Nanobody mutants against a KTSC domain-containing protein

Target, a KTSC domain-containing protein from Alphaproteobacteria: MPPVSSTAIGYVAFNNKLQTLTITFRKRGRYTYYGISQEVFAAFLAASSKGRFFNFSIKDSYEYTRA

Starting nanobody, numbered sequentially along the chain: QVQLVESGGGLVQAGGSLRLSCAASGLTLDNYLIAWFRRAPGKEREFVAAIFWSTGSAYYADSVKGRFTISRDHAKNTVSLQMNSLRPEDTAVYYCAAIDLNDVRFDDGDLLNAYWGQGTRVTVSA

The predicted pose of the binder on its target:
Amino acid sequence: MPPVSSTAIGYVAFNNKLQTLTITFRKRGRYTYYGISQEVFAAFLAASSKGRFFNFSIKDSYEYTRA
Amino acid sequence: QVQLVESGGGLVQAGGSLRLSCAASGLTLDNYLIAWFRRAPGKEREFVAAIFWSTGSAYYADSVKGRFTISRDHAKNTVSLQMNSLRPEDTAVYYCAAIDLNDVRFDDGDLLNAYWGQGTRVTVSA
Repeated sequence: MPPVSSTAIGYVAFNNKLQTLTITFRKRGRYTYYGISQEVFAAFLAASSKGRFFNFSIKDSYEYTRA
Repeated sequence: QVQLVESGGGLVQAGGSLRLSCAASGLTLDNYLIAWFRRAPGKEREFVAAIFWSTGSAYYADSVKGRFTISRDHAKNTVSLQMNSLRPEDTAVYYCAAIDLNDVRFDDGDLLNAYWGQGTRVTVSA
């Protein structure tokens, strides 16, 4: 079984007024998550593993669109 | 003219304390996250701590939790980083950044759209 890599995050954009977090994953494309508070974003920024934080706290908790 | 000026760096023995300050001018901080980053010799810049200017809520990297405290002073338009129980691995140049919460962008952890200070050097001897 090949190693399962953590979610590889490249480009990130956050807009507090719109409450949007846009993440470009190196191998999975670009996703925009909605309803992201500045507090959730700050926790994401402070996390030692942004990929783990995303998977645990964002991925299944917020609506999103795929570009 | 936006300017961030860090101060308070220096040489200290392990177990000691330092207090860094970041004074902001030319900028209204209401919608800003003010953060400290550090760069150790031969390493990439890493997040240390941040504070929301408007609410005062603070966030810390795991490596500094319980030892560092970030605070703000509205009257002086400054943010401070109290660094206690310092360790040799805390040796770095510490940079203050002002990040517009309505336009945050970064790539591979590098902030692309922030105001930066010049940095202040902290050396922690064993």

All structures, and all verdicts on whether a mutation helps, harms or maintains binding, are computed rather than measured.

1. What does N102T/R105V/D107N, in the binder's CDR3 loop, do to the starting design?

Prediction: The mutant is less likely to bind, by the model. T102 keeps a hydrogen bond from its backbone to target N15 but loses the one asparagine makes to the backbone of target K17. V105 still rests against target Y11, and N107 still grazes target G10 and Y11. The missing bond is a plausible cause, though the mutations are not tested separately.

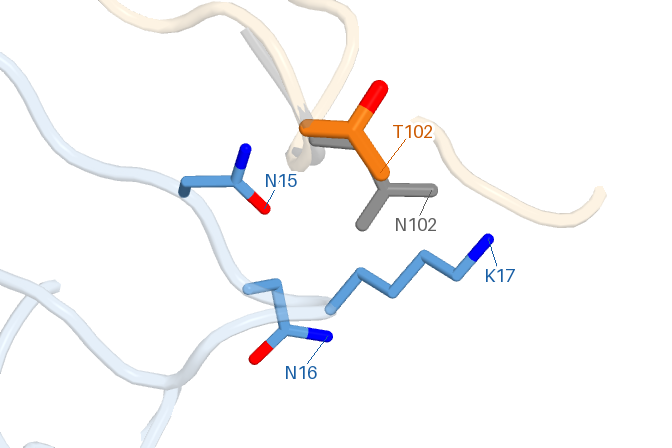
N102T beside target N15, N16 and K17, with the old side chain gray, the new one orange and target residues blue. In every panel, a dashed line is a polar contact in that particular model; the description keeps to bonds found in a majority of the models.

2. How does F106H, also in CDR3, compare with the starting design?

Prediction: Predicted binding is reduced. Histidine preserves the backbone hydrogen bond with target V12 but gives up phenylalanine's packing against target V12, F41 and L45. Binder D108 also loses its backbone bond with target G10. The more polar ring probably suits this hydrophobic patch poorly.

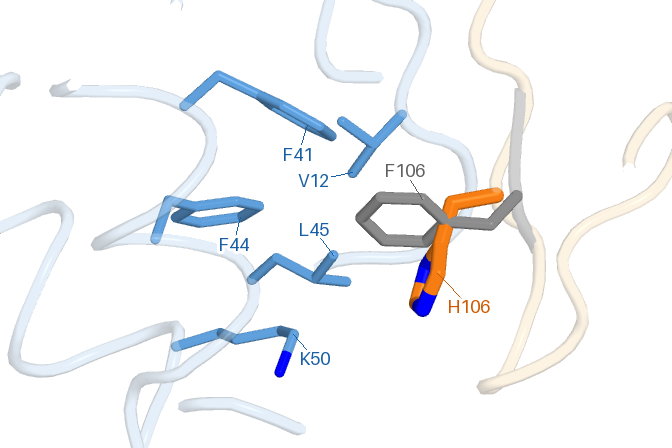
F106H with target V12, F41, F44, L45 and K50.

3. What follows from V104L, which lengthens a CDR3 side chain?

Prediction: It is predicted to weaken binding greatly. Like valine, leucine pairs its backbone with target F14 and sits against target F14 and F41, but binder Y59 loses contact with target A43. The extra bulk may fit badly here and shift the nanobody.

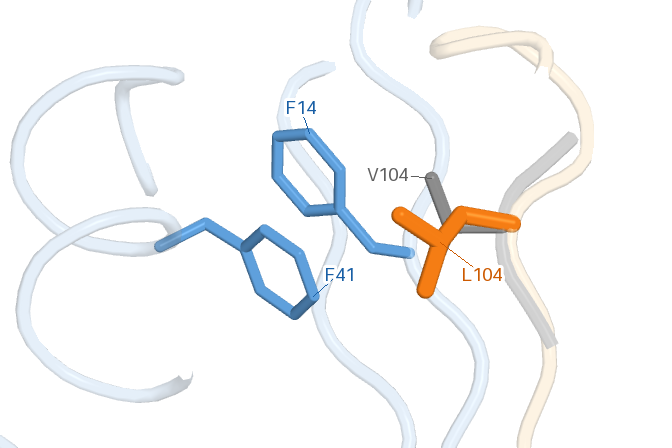
V104L next to target F14 and F41.

4. How does the CDR3 mutant D103I fare?

Prediction: Binding becomes far less likely, by the model. The aspartate only brushes target F14, and the mutant cannot be placed reliably on the target. So light a contact does not explain the result; an effect on loop shape is one possibility.

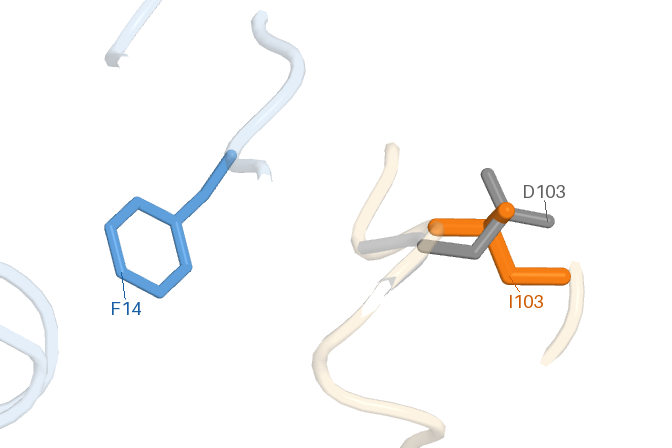
D103I near target F14.

5. What is the effect of N102D, which exchanges an amide for a carboxylate?

Prediction: Predicted binding is improved, and this mutant replaces the starting design as the running best. D102 retains the hydrogen bonds to target N15 and the backbone of target K17, and now also packs against K17. A negative charge near that lysine may contribute, although no salt bridge is seen.

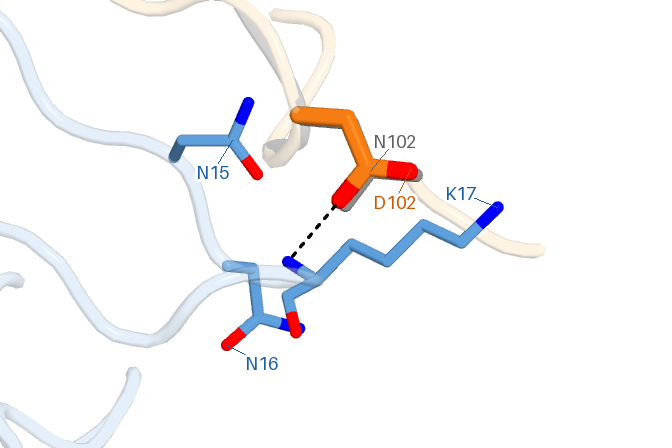
N102D alongside target N15, N16 and K17.

6. What happens when L33K/L101T/F106Y, spanning CDR1 and CDR3, is added?

Prediction: The model makes this mutant much less likely to bind than the running best. Beforehand, L33 skims target L45, L101 lies against target N16 and shares a backbone bond with it, and F106 packs against target F41 and L45. Afterwards there is no dependable binding arrangement. All three mutations add polarity, which may be costly, but none can be singled out.

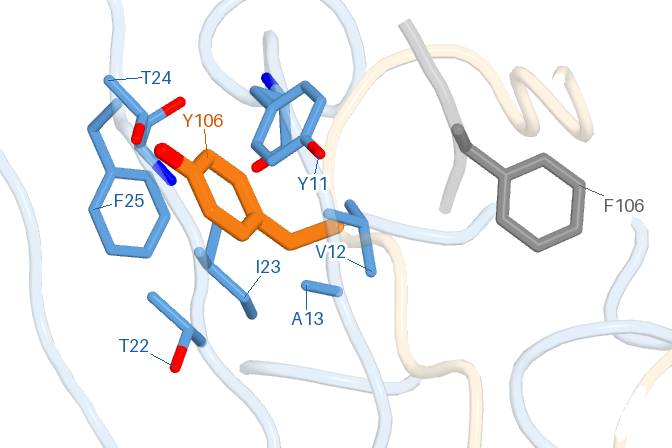
F106Y, with the mutant overlaid on the earlier design's pose, near target Y11, V12, A13 and T22 to F25.

7. Does D107S, which removes a CDR3 charge, alter the outlook?

Prediction: Predicted binding is essentially unchanged, and the running best keeps D107. Aspartate leans on target Y11, whereas serine makes only glancing contact with target G10 and Y11. That packing appears to contribute little.

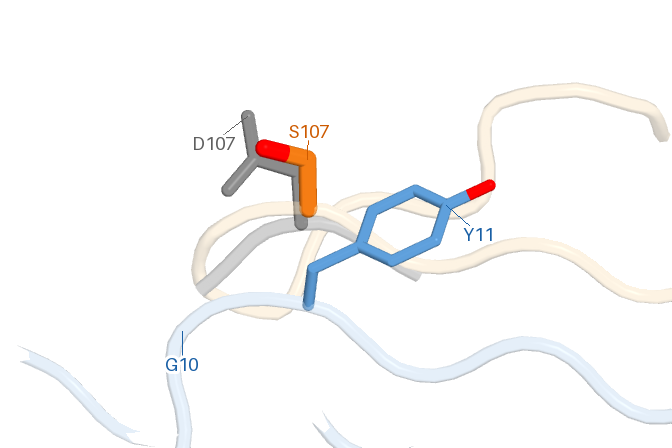
D107S beside target G10 and Y11.

8. How does N31S/Y59H/F106H, with a mutation in each CDR, compare with the running best?

Prediction: Predicted binding falls sharply. In the running best, N31 lightly touches target N16, Y59 covers target A42 and A43, and F106 meets target F41 and L45. The mutant's placement is too uncertain to assign contacts. F106H is unfavorable alone in mutant 2 and probably contributes, but the other mutations may too.

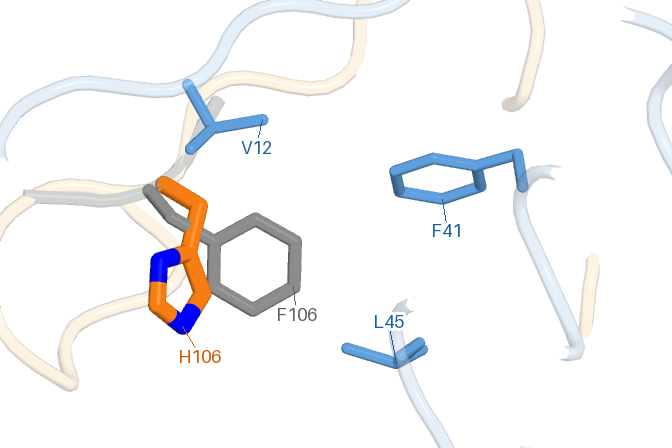
F106H with target V12, F41 and L45.

9. What does F52Y, which adds a hydroxyl in CDR2, do?

Prediction: A large weakening of binding is predicted. Phenylalanine lies against Q38, E39 and A42 on the target helix. Tyrosine gains a hydrogen bond to the Q38 backbone but loses the E39 contact, and binder Y59 comes away from target A43. Accommodating the hydroxyl may disturb the fit along the helix by more than the new bond repays.

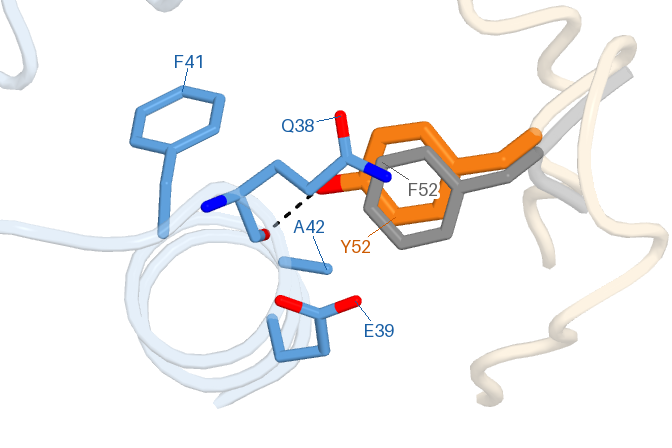
F52Y among target Q38, E39, F41 and A42.

10. How does the running best respond to V104E?

Prediction: It becomes far less likely to bind, by the model. Valine nestles against target F14 and F41, while the glutamate mutant has no trustworthy docked position. Burying a charge against these aromatic rings is probably costly. Together with V104L, this suggests that the site needs a side chain both compact and nonpolar.

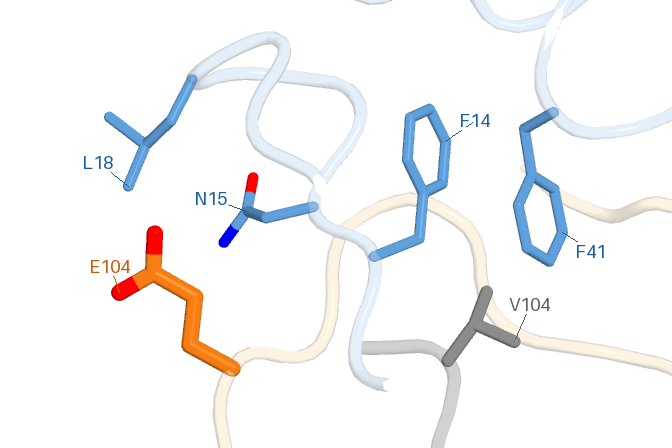
V104E, with the mutant overlaid on the earlier design's pose, near target F14, N15, L18 and F41.

11. What is expected of Y59D/D103S/D107L, across CDR2 and CDR3?

Prediction: The combination is predicted to weaken binding. D59 reaches target A42 but no longer A43. S103 still grazes target F14, and L107 maintains the packing against target Y11. A short, charged residue may cover the target's alanines less well than tyrosine does, though its share of the loss is not isolated.

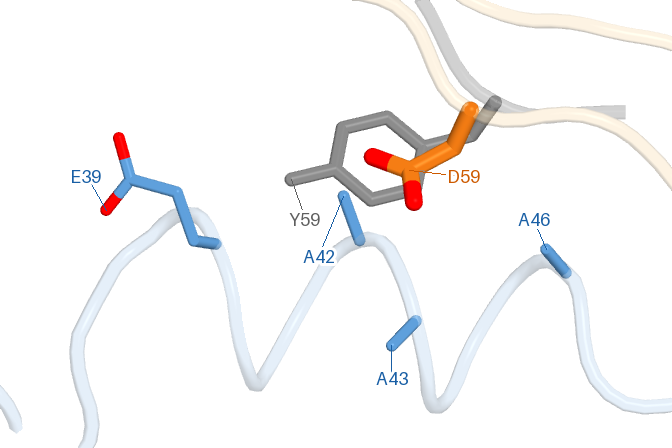
Y59D facing target E39, A42, A43 and A46.

12. Where does the CDR1 mutant L33N stand?

Prediction: Predicted binding is greatly reduced. Both leucine and asparagine make only faint contact with target L45, and binder Y59 even gains a contact with target E39. These contacts do not account for the drop.

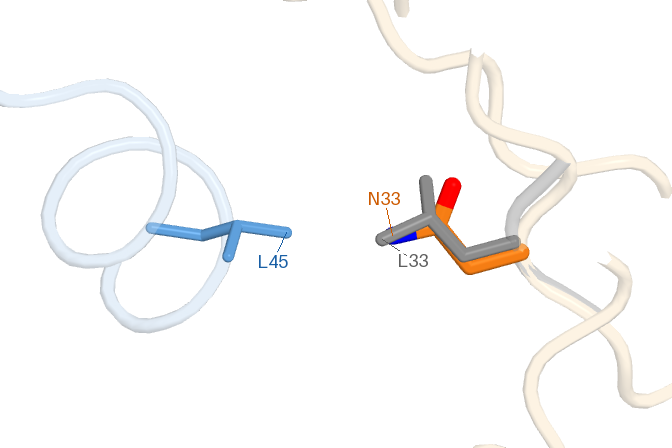
L33N near target L45.

13. What comes of F106I, which replaces a ring with a branched side chain?

Prediction: It is predicted to strengthen binding and joins N102D in the running best. Isoleucine keeps the backbone bond with target V12 but lacks the ring's packing against target F41 and L45, so the contacts do not explain the gain. Since histidine also loses that packing and fares worse, nonpolar character may matter more here than reaching the helix.

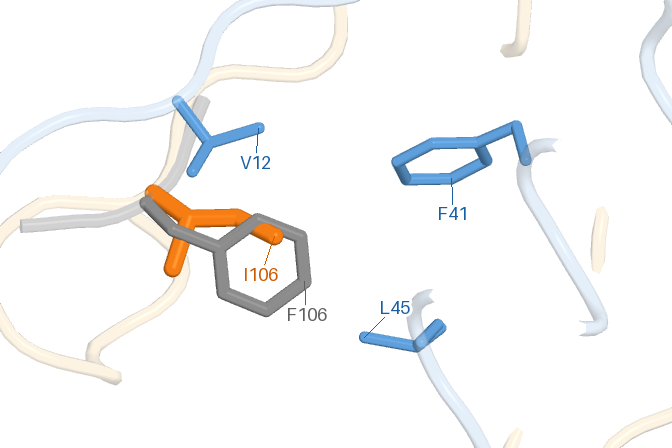
F106I with target V12, F41 and L45.

14. How does D102T/R105V/I106Y, all in CDR3, compare with this running best?

Prediction: By the model, it is much less likely to bind. T102 loses both the hydrogen bond and the packing with target K17, while V105 stays against target Y11. Y106 gains contacts with target V12, L45 and K50, yet binder D108 loses its backbone bond with target G10. The added packing apparently cannot offset these losses, though no single mutation can be blamed.

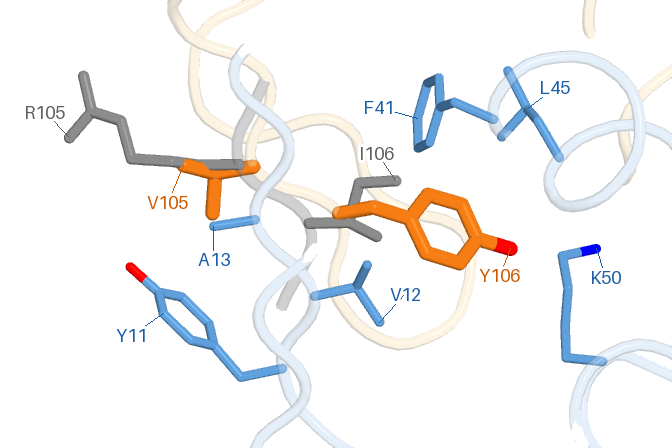
I106Y and R105V with target Y11, V12, A13, F41, L45 and K50.

15. What does L33F/F52V/V104T do?

Prediction: Predicted binding drops steeply. F33 packs against target A42 and L45, where leucine makes only light contacts. However, V52 merely brushes target Q38 instead of covering Q38, E39 and A42. T104 keeps its backbone bond with target F14 and its contact with target F41, but stops packing against F14. Binder F47 and Y59 also lose target L45 and A43, respectively. The cost may be spread across the interface.

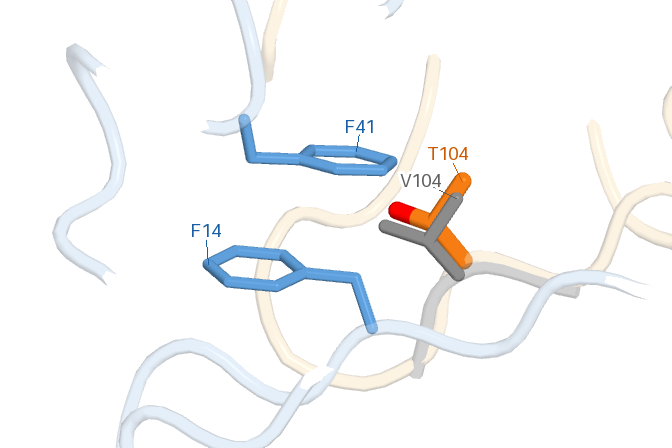
V104T next to target F14 and F41.

16. What is the effect of S57T in CDR2?

Prediction: The mutant is about as likely to bind as the running best, by the model, and is not carried forward. Neither serine nor threonine makes lasting contact with the target, so the added methyl group presumably matters little.

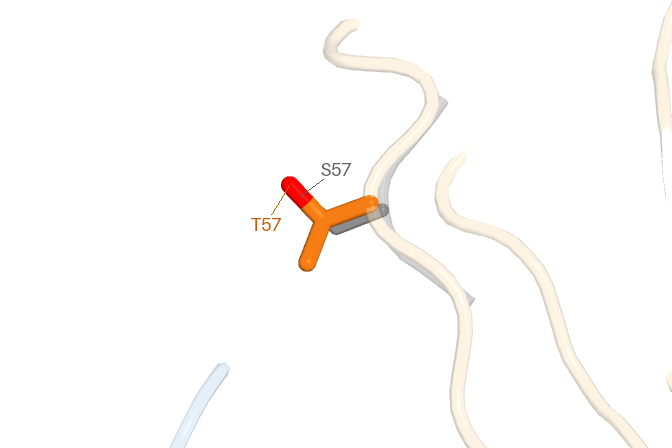
S57T, with no target residue near enough to be drawn.

17. How does I34M/F52I/D102N, spread over the three CDRs, fare?

Prediction: It is more likely to bind, by the model, and becomes the running best. Position 34 has no stable target contact before or after. I52 holds on to target Q38 and E39 but releases A42, and N102 retains aspartate's hydrogen bonds and its packing against target K17. Binder L101 gains packing against target F14 and Q38, which may underlie the improvement. The credit belongs to the combination, so this does not show that asparagine is preferable at 102.

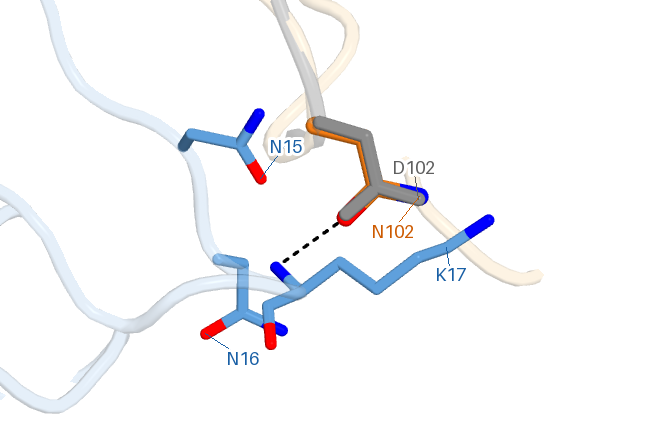
D102N alongside target N15, N16 and K17.

Mutant 17 is the best design overall, with predicted binding greatly improved over the start and a confidently modelled interface. Because position 102 returns to asparagine, its net mutations are I34M/F52I/F106I.

Final nanobody: QVQLVESGGGLVQAGGSLRLSCAASGLTLDNYLMAWFRRAPGKEREFVAAIIWSTGSAYYADSVKGRFTISRDHAKNTVSLQMNSLRPEDTAVYYCAAIDLNDVRIDDGDLLNAYWGQGTRVTVSA

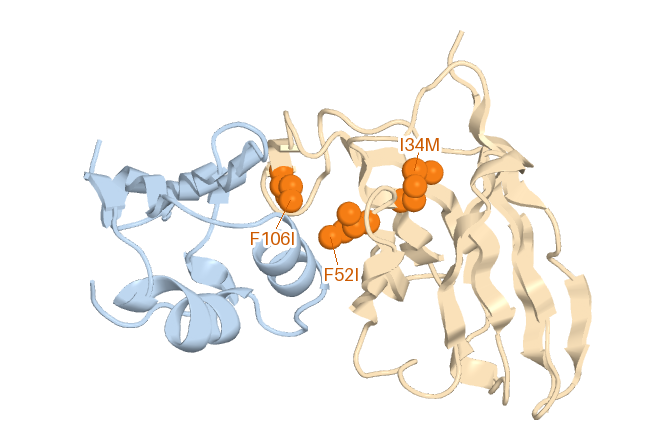
The final complex, with the target pale blue, the binder pale orange and the I34M/F52I/F106I side chains as orange spheres.

Against this target, the predictions favor a CDR3 that runs along the target's strand, with binder L101, V104, I106 and D108 making backbone hydrogen bonds to target N16, F14, V12 and G10, respectively. They favor compact, nonpolar valine at 104 and isoleucine over phenylalanine or histidine at 106. Aspartate or asparagine at 102 supplies the bond to the target K17 backbone, with aspartate ahead when compared alone. The best design also keeps hydrophobic L101 against target F14, Q38 and F41, binder R105 and D107 against target Y11, and a salt bridge from D108 to target R26.

Over the target helix, the favored design presents largely nonpolar side chains: framework F47 on target L45 and A46, I52 on target Q38 and E39, and Y59 on target A42 and A43. Binder F47 and D108 are never mutated, so their value is inferred from contacts alone.

The predictions argue against extra bulk or charge at binder position 104, polar rings at 106 and tyrosine at 52. They tolerate S57T and D107S but strongly disfavor L33N and D103I, so a residue with little target contact is not necessarily free to change.